The target is a KfrA N-terminal DNA-binding domain-containing protein from Mycobacteriales.

Target sequence: MTSVSPATEKKLRDAMERLLAGKSNRTDGRLTKANLHIEAGVSRATMNRATEVIADWNASVGKEPAPRDAELVGLQATVTELKKSVARLREHNSDLERRNRAAVTVIAELNAQLQASRGETPIGTVTPIRDRAARRRR

Starting minibinder sequence: SSRKELKADLTAIREALQRVNELKEEIPDNAPEDPVEAVRRFAVLSRRLNRLSRRFDEVEEALA

The two are predicted to dock like this:
């Protein structure tokens, strides 16, 4: 049974439509009765007299329970956590790669200098343990 | 459906990230015995991290 004027009922139903569509103008958009009366620009007492609007509101909000929203928030938090871990590893890995490439460059330059002075194996050949005895004697 | 797929993607990403951490722990912080091999291993890690970054972008888009 409607206990408010048709103009008041229209304000409430228009506000309900905006809130359910995610297009609220006057509130933070949460689907609560407090937001409903604020969005409609009517008092809470006036809203509470609109029993058919309240019944429709409860039916609409009850279809999408909070557990679904909590799961989505949890998934978003997990994504954020894992992205931070990936970013840290990317930065650290890039630093290590730069340092090791510098070492490879120095080794290649020294090898080229050795080949020029001694006529040794072509560039890119690794010298495994050929002069181990010489290193021990120094 | 879509949510179930997103949860599976996040699980796979967490597992892949754990494997990247394990590979990183095998490489010394300084003076590796074989710098050429170290560069190759870092290149593998870089490709895996780039793939993970793209999967995150896809998951974020699906969650939006």
């Amino acid at each position: 049974m409607t206990s408010v004027s048709p103009a008041t009922e229209k304000k409430l139903r228009d506000a309900m439509e905006r809130l359910l569509a995610g297009k609220s103008n006057r509130t933070d958009g949460r689907l609560t009765k407090a937001n409903l009366h604020i969005e409609a620009g009517v008092s809470r007492a006036t809203m509470n007299r609109a029993t058919e609007v309240i019944a429709d509101w409860n039916a609409s909000v009850g279809k999408e329970p909070a557990p679904r929203d909590a799961e989505l928030v949890g998934l978003q938090a997990t994504v954020t956590e894992l992205k931070k871990s990936v970013a840290r590893l990317r930065e650290h890995n890039s630093d290590l790669e730069r340092r090791n490439r510098a070492a490879v460059t120095v080794i290649a330059e020294l090898n080229a200098q050795l080949q020029a002075s001694r006529g040794e194996t072509p560039i890119g050949t690794v010298t495994p343990i050929r002069d181990r005895a010489a290193r021990r004697r120094r | 459906s879509s949510r179930k797929e997103l949860k599976a993607d996040l699980t796979a990403i967490r597992e892949a990230l754990q494997r990247v951490n394990e590979l990183k722990e095998e490489i010394p912080d300084n003076a590796p015995e074989d710098p050429v091999e170290a560069v190759r291993r870092f290149a593998v890690l870089s490709r895996r991290l780039n793939r993970l970054s793209r999967r995150f972008d896809e998951v974020e888009e699906a969650l939006a």

All structures and binding outcomes here are predictions from a modelled interface, not measurements.

## Round 1

Problem: How do the binder mutations L17I, S46Y and E60D fare against the starting design?

Solution: The variant comes out behind in the prediction. Neither design is placed reliably on the target, so contacts cannot explain the difference. The starting design remains the incumbent, the best so far and the basis for the next variant.

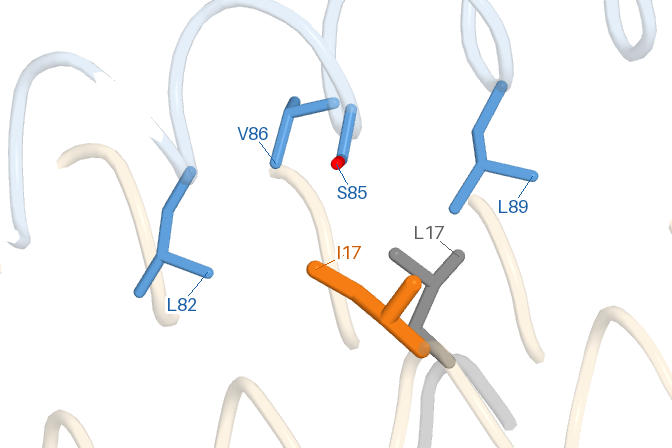
L17I is shown with target Leu82, Ser85, Val86 and Leu89, with the old side chain gray, the new one orange and target residues blue. These views use one predicted model apiece and draw its polar contacts as dashes; only those that persist from model to model count as bonds in the text.

## Round 2

Problem: What do R3Y, F56Q and E60Y do to the incumbent?

Solution: Computed binding goes down. The binder trades two charged residues for tyrosines and an aromatic ring for a polar amide, but its placement is too uncertain to show which change matters. The incumbent stays.

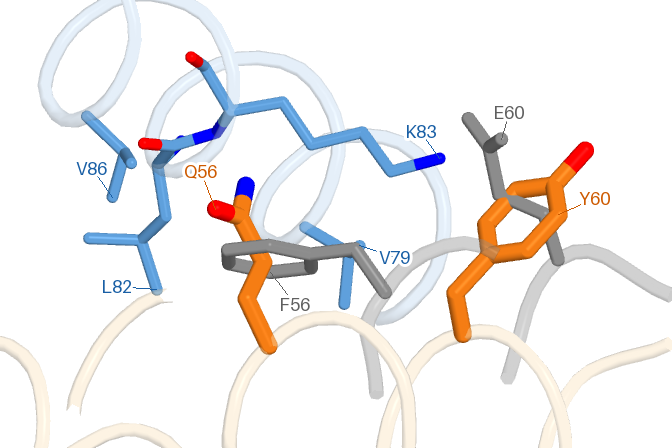
F56Q and E60Y appear beside target Val79, Leu82, Lys83 and Val86.

## Round 3

Problem: What happens when L17F and P35I accompany F56Q?

Solution: The combination is predicted to destabilize the complex and is dropped. Again, there is no trustworthy binding geometry from which to read a cause.

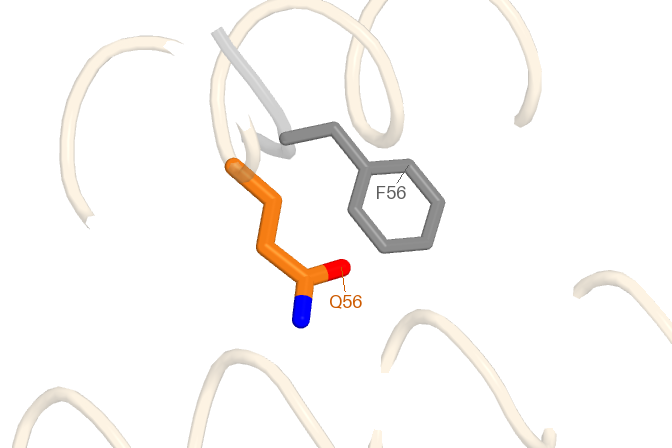
F56Q is shown with no target residue near enough to draw.

## Round 4

Problem: How does the binder respond to P35Q, F56Q and V59F, all in its second helix?

Solution: It falls behind the incumbent in the prediction, with its placement still unresolved. Every variant carrying F56Q has lost ground, which may mean that binder Phe56 is useful, but the mutation never appears alone.

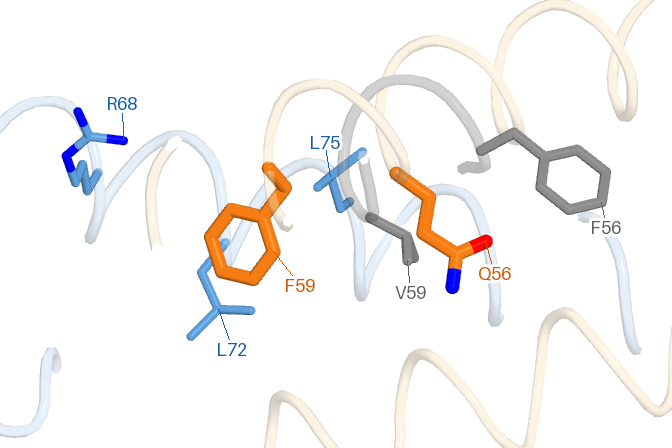
F56Q and V59F are drawn with target Arg68, Leu72 and Leu75.

## Round 5

Problem: What follows from K7V, R14E and P28L, all in the binder's first helix?

Solution: Computed binding goes up, and this variant becomes the incumbent. The binder now takes a well-defined position along the target helix, with its Val7 against target Leu75, its Glu14 against Leu82 and its Leu28 against Leu96.

Valine and leucine suit this row of nonpolar side chains, and replacing proline may help the binder's helix hold its shape. The credit belongs to the three mutations as a set.

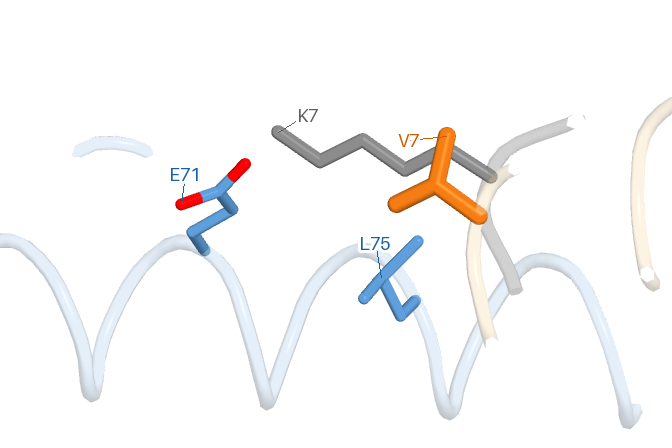
K7V is shown near target Glu71 and Leu75.

## Round 6

Problem: How does adding R3K, V20T and K24M to the new incumbent change the prediction?

Solution: These mutations are predicted to stabilize the complex greatly, and all are carried forward. Binder Arg3 forms a salt bridge with target Glu71 and a hydrogen bond to the Arg68 backbone, whereas Lys3 rests against target Leu72. Binder position 20 makes no lasting contact in either form. Binder Lys24 lies against target Leu89, while Met24 only grazes target Asn93, Leu96 and Glu97.

The binder also shifts. Its Lys4 gains contact with target Leu75, its Val7 reaches Thr78, and its Glu14 hydrogen-bonds to Ser85, while its Val36 and Val39 give up some packing. The gain may come from this reseating, since the mutated side chains' own contacts explain little.

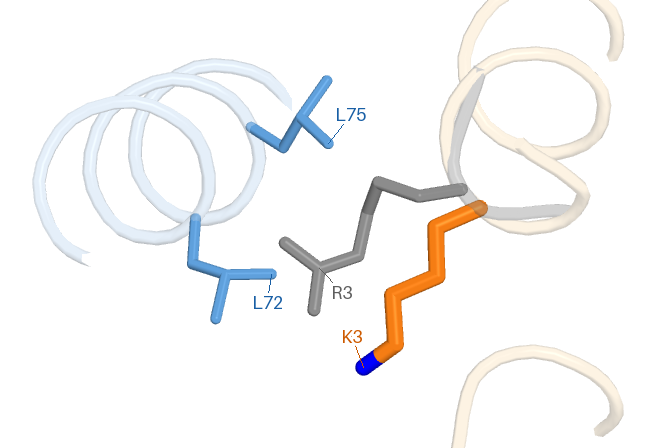
R3K appears with target Leu72 and Leu75.

## Round 7

Problem: What is the effect of N21Y, L28I and D29Q?

Solution: Computed binding drops sharply, so the incumbent stays. Binder Asn21 hydrogen-bonds to target Asn93 and the Leu89 backbone; Tyr21 gives up both bonds for one to target His92. Binder Gln29 loses the salt bridge that Asp29 makes with target Arg99. Binder Ile28 keeps the same partners as Leu28, so the lost polar links are the likelier cause.

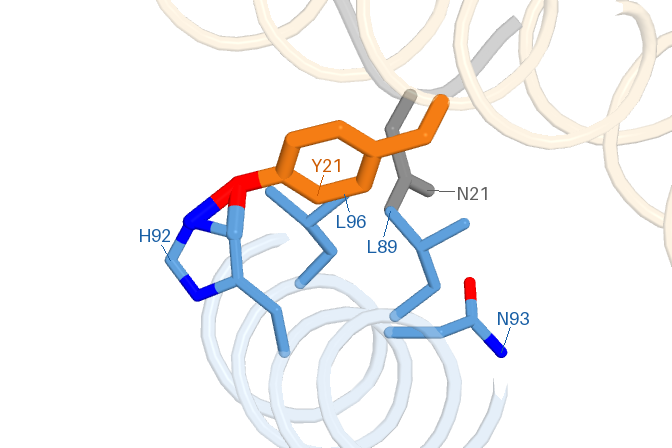
N21Y is drawn among target Leu89, His92, Asn93 and Leu96.

## Round 8

Problem: Where does a variant with E25L, S46H and S53Y land?

Solution: It lands far behind in the prediction. Binder Leu25 still touches target Leu96 but cannot reproduce the glutamate's hydrogen bond to target His92. At binder position 46, histidine merely leans on target Glu97, where serine makes a hydrogen bond. Binder Tyr53 adds packing with target Val86 and Arg90 and bonds to the target backbone, replacing the serine's bonding pattern with Arg90. Extra bulk seems a poor exchange for well-placed polar groups here.

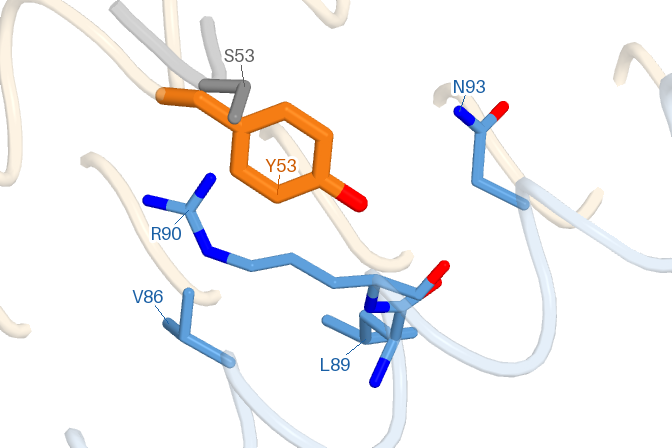
S53Y is shown beside target Val86, Leu89, Arg90 and Asn93.

## Round 9

Problem: How do L17E, E25D and F42I affect the complex?

Solution: They are predicted to destabilize it severely. Binder Leu17 sits against target Val86, a nonpolar neighbour that the charged Glu17 hardly reaches. The shorter binder Asp25 keeps the bond to target His92 but loses Leu96. Binder Phe42 spans target Leu96, Glu97 and Asn100, while Ile42 meets only Asn100. Thinner hydrophobic packing is a plausible common cause.

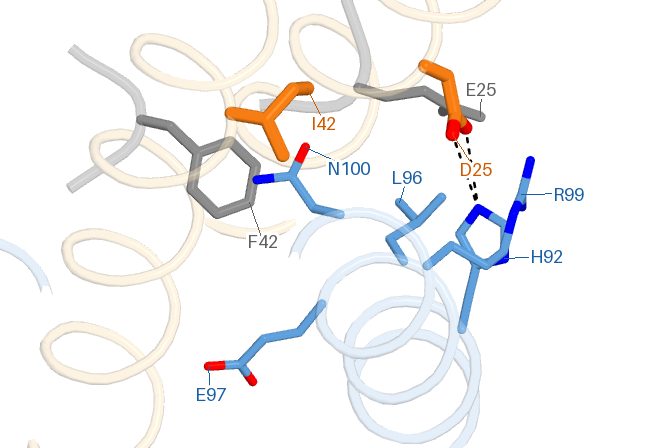
E25D and F42I appear with target His92, Leu96, Glu97, Arg99 and Asn100.

## Round 10

Problem: E14N, Q18S and N21Q each swap one polar residue for another. What results?

Solution: Computed binding declines. Binder Glu14 lies along target Leu82, Ser85, Val86 and Leu89; Asn14 retains only the Leu82 contact and the hydrogen bond to Ser85. Binder Ser18 scarcely reaches target Leu89, which Gln18 rests on, and binder Gln21 loses target Asn93. Length appears to matter, as polar side chains also pack through their carbon atoms.

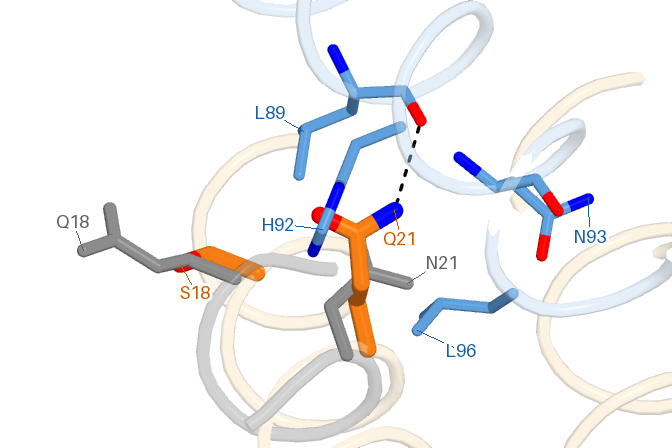
N21Q and Q18S are shown with target Leu89, His92, Asn93 and Leu96.

## Round 11

Problem: How does E14N fare in the company of D29E and L49Y?

Solution: The prediction is about level, and the incumbent is retained. Binder Asn14 again covers less of the target, but binder Glu29 preserves the salt bridge with target Arg99. Binder Tyr49 keeps the leucine's contact with target Asn93 and adds hydrogen bonds to the backbone of target Leu89 and Arg90. Gains may offset losses, or each change may simply matter little.

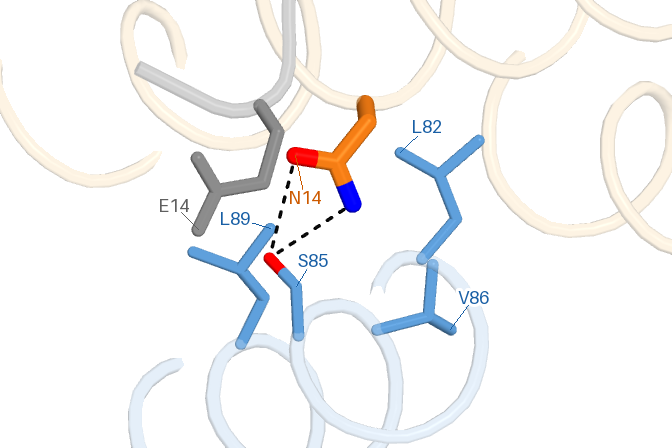
E14N is drawn with target Leu82, Ser85, Val86 and Leu89.

## Round 12

Problem: What do T11K, E25Q and L49F do together?

Solution: Computed binding is essentially unchanged, and none is kept. Binder Gln25 holds both the hydrogen bond to target His92 and the contact with Leu96, suggesting that this position can do without a charge. Binder Lys11 meets target Leu82 more fully than threonine does, and binder Phe49 extends to target Leu89 and Arg90. The added packing brings no net predicted benefit.

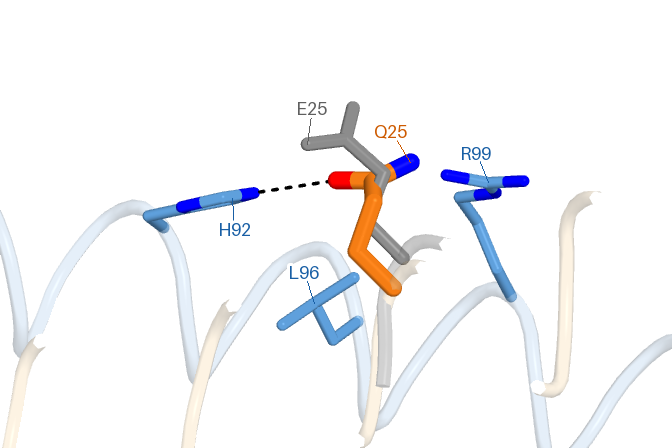
E25Q appears beside target His92, Leu96 and Arg99.

## Round 13

Problem: How does the incumbent compare with a variant bearing L28D, F56V and L63V?

Solution: The two roughly tie in the prediction, so the incumbent stands. Binder Asp28 keeps target Leu96 but loses Arg99 and Asn100, and binder Val56 keeps target Leu82 and Lys83 but loses Val86. Binder position 63 goes from skimming target Val79 to resting on Leu75 and Gln76. The binder shifts, and its new contacts may compensate for those it gives up.

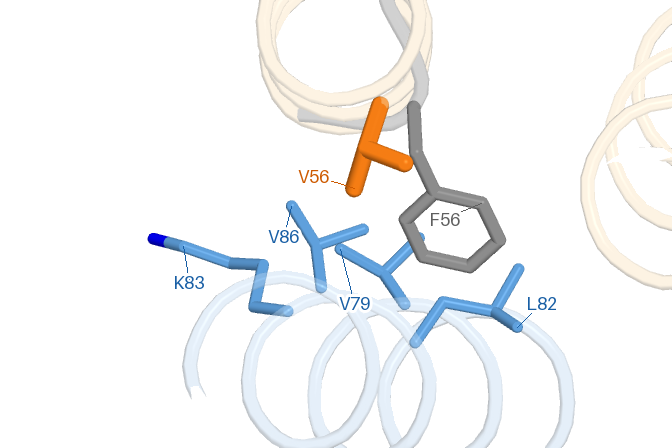
F56V is shown with target Val79, Leu82, Lys83 and Val86.

## Round 14

Problem: What is predicted for N21Y, E25Q and E60H?

Solution: The set is expected to destabilize the complex. Binder Tyr21 again bonds to target His92 instead of Asn93 and the Leu89 backbone. This time binder Gln25 lacks its own bond to His92, perhaps because the tyrosine competes for it. Binder His60 still touches target Lys83, but without the glutamate's salt bridge.

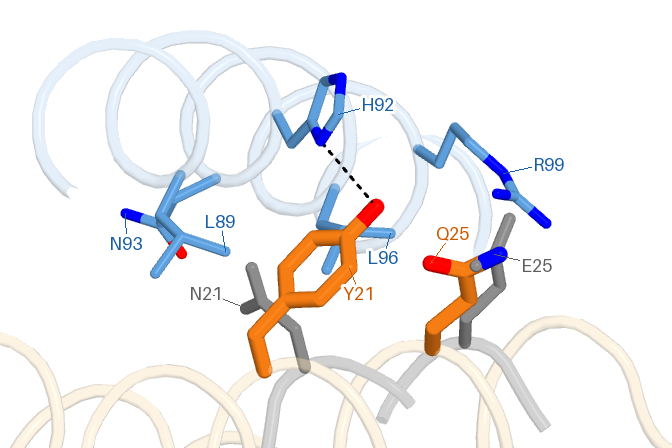
N21Y and E25Q are drawn with target Leu89, His92, Asn93, Leu96 and Arg99.

## Round 15

Problem: How does computed binding respond to L10Y, M24L and L49S?

Solution: It goes down. Binder Tyr10 adds target Leu82 to the existing Val79 contact, and binder Leu24 settles against target Leu96, which methionine only brushes. Binder Ser49, however, replaces packing against target Asn93 with a hydrogen bond. Elsewhere, binder Asn21 and Glu25 lose their hold on target His92. These losses may outweigh the new contacts.

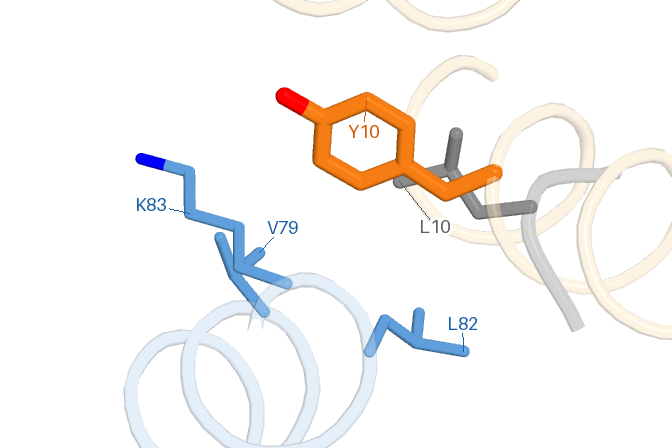
L10Y appears near target Val79, Leu82 and Lys83.

## Round 16

Problem: What comes of combining E25W, D29Q and F42N?

Solution: The variant comes out far behind in the prediction. Binder Trp25 touches target Leu96 without bonding to His92, and binder Gln29 again forfeits the salt bridge to target Arg99. Binder Asn42 makes only glancing contact with target Glu97, Asn100 and Arg101, in place of the ring's packing. The binder shifts and its Asn21 loses several contacts, so the damage seems to spread beyond the mutated sites.

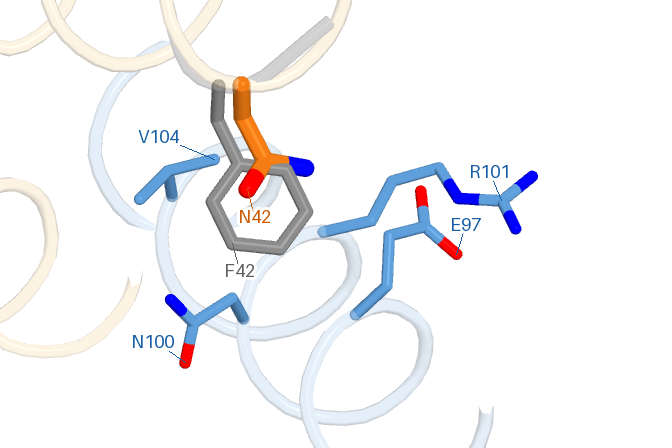
F42N is shown with target Glu97, Asn100, Arg101 and Val104.

## Round 17

Problem: V7F, T11M and E25Y each enlarge a side chain. What is the outcome?

Solution: Computed binding falls steeply. Binder Phe7 adds target Val79 to the valine's partners, Leu75 and Thr78, while binder Met11, like threonine, hardly meets target Leu82. Binder Tyr25 touches target Leu96 and Arg135 but loses the bond to His92. The binder moves, and its Asn21 no longer bonds to the target Leu89 backbone. The larger rings may push the helices out of alignment.

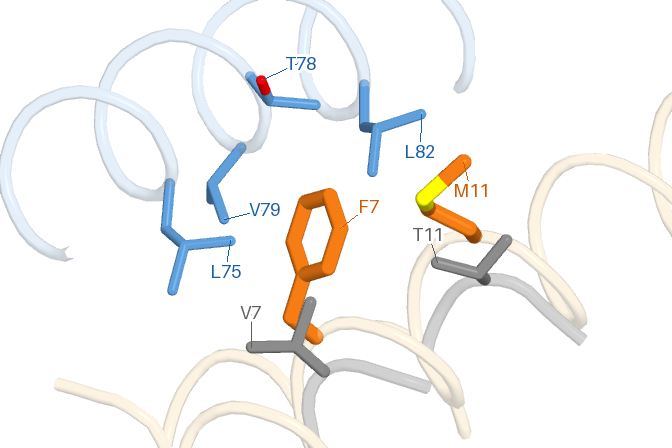
V7F and T11M are drawn with target Leu75, Thr78, Val79 and Leu82.

## The best design and what the target favors

The round 6 design is the best overall, far ahead of the start in the prediction. It carries R3K, K7V, R14E, V20T, K24M and P28L.

Final sequence: SSKKELVADLTAIEEALQRTNELMEEILDNAPEDPVEAVRRFAVLSRRLNRLSRRFDEVEEALA

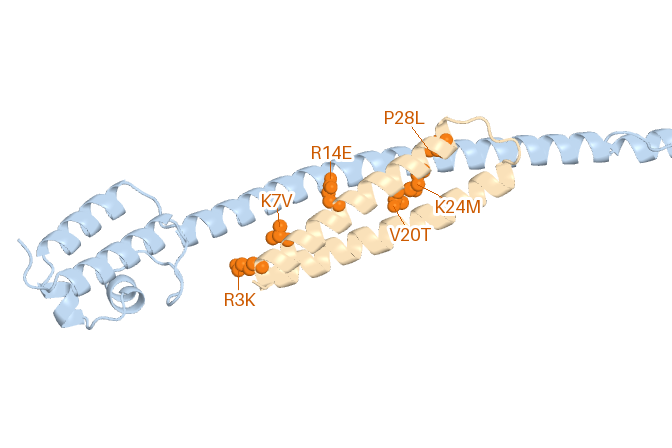
The whole final complex is shown with the target pale blue, the binder pale orange and the side chains that differ from the start as orange spheres.

The predictions favor two binder helices lying along the target's helix, though grouped mutations make each position's role an inference. Nonpolar side chains cover the target's hydrophobic stripe: binder Val7 meets target Leu75, Leu10 meets Val79, Leu17 meets Val86, Phe42 meets Leu96 and Val39 meets Val104. Binder Lys3, Lys4, Glu14 and Gln18 add packing through their long side chains.

Polar links appear to set the alignment. The favored binder has asparagine at 21 for target Asn93 and the Leu89 backbone, glutamate or possibly glutamine at 25 to reach both target His92 and Leu96, and small serines at 46 and 53 for target Glu97 and Arg90. Acidic residues at binder positions 29, 57 and 60 pair with target Arg99, Arg90 and Lys83, respectively.

Binder positions 28 and 56 tolerate change in at least one combination, and position 49 accepts aromatic rings. The predictions disfavor combinations that put bulky rings at binder positions 21 or 25, remove the charge at 29 or 60, add a charge at 17, or take the ring away from 42.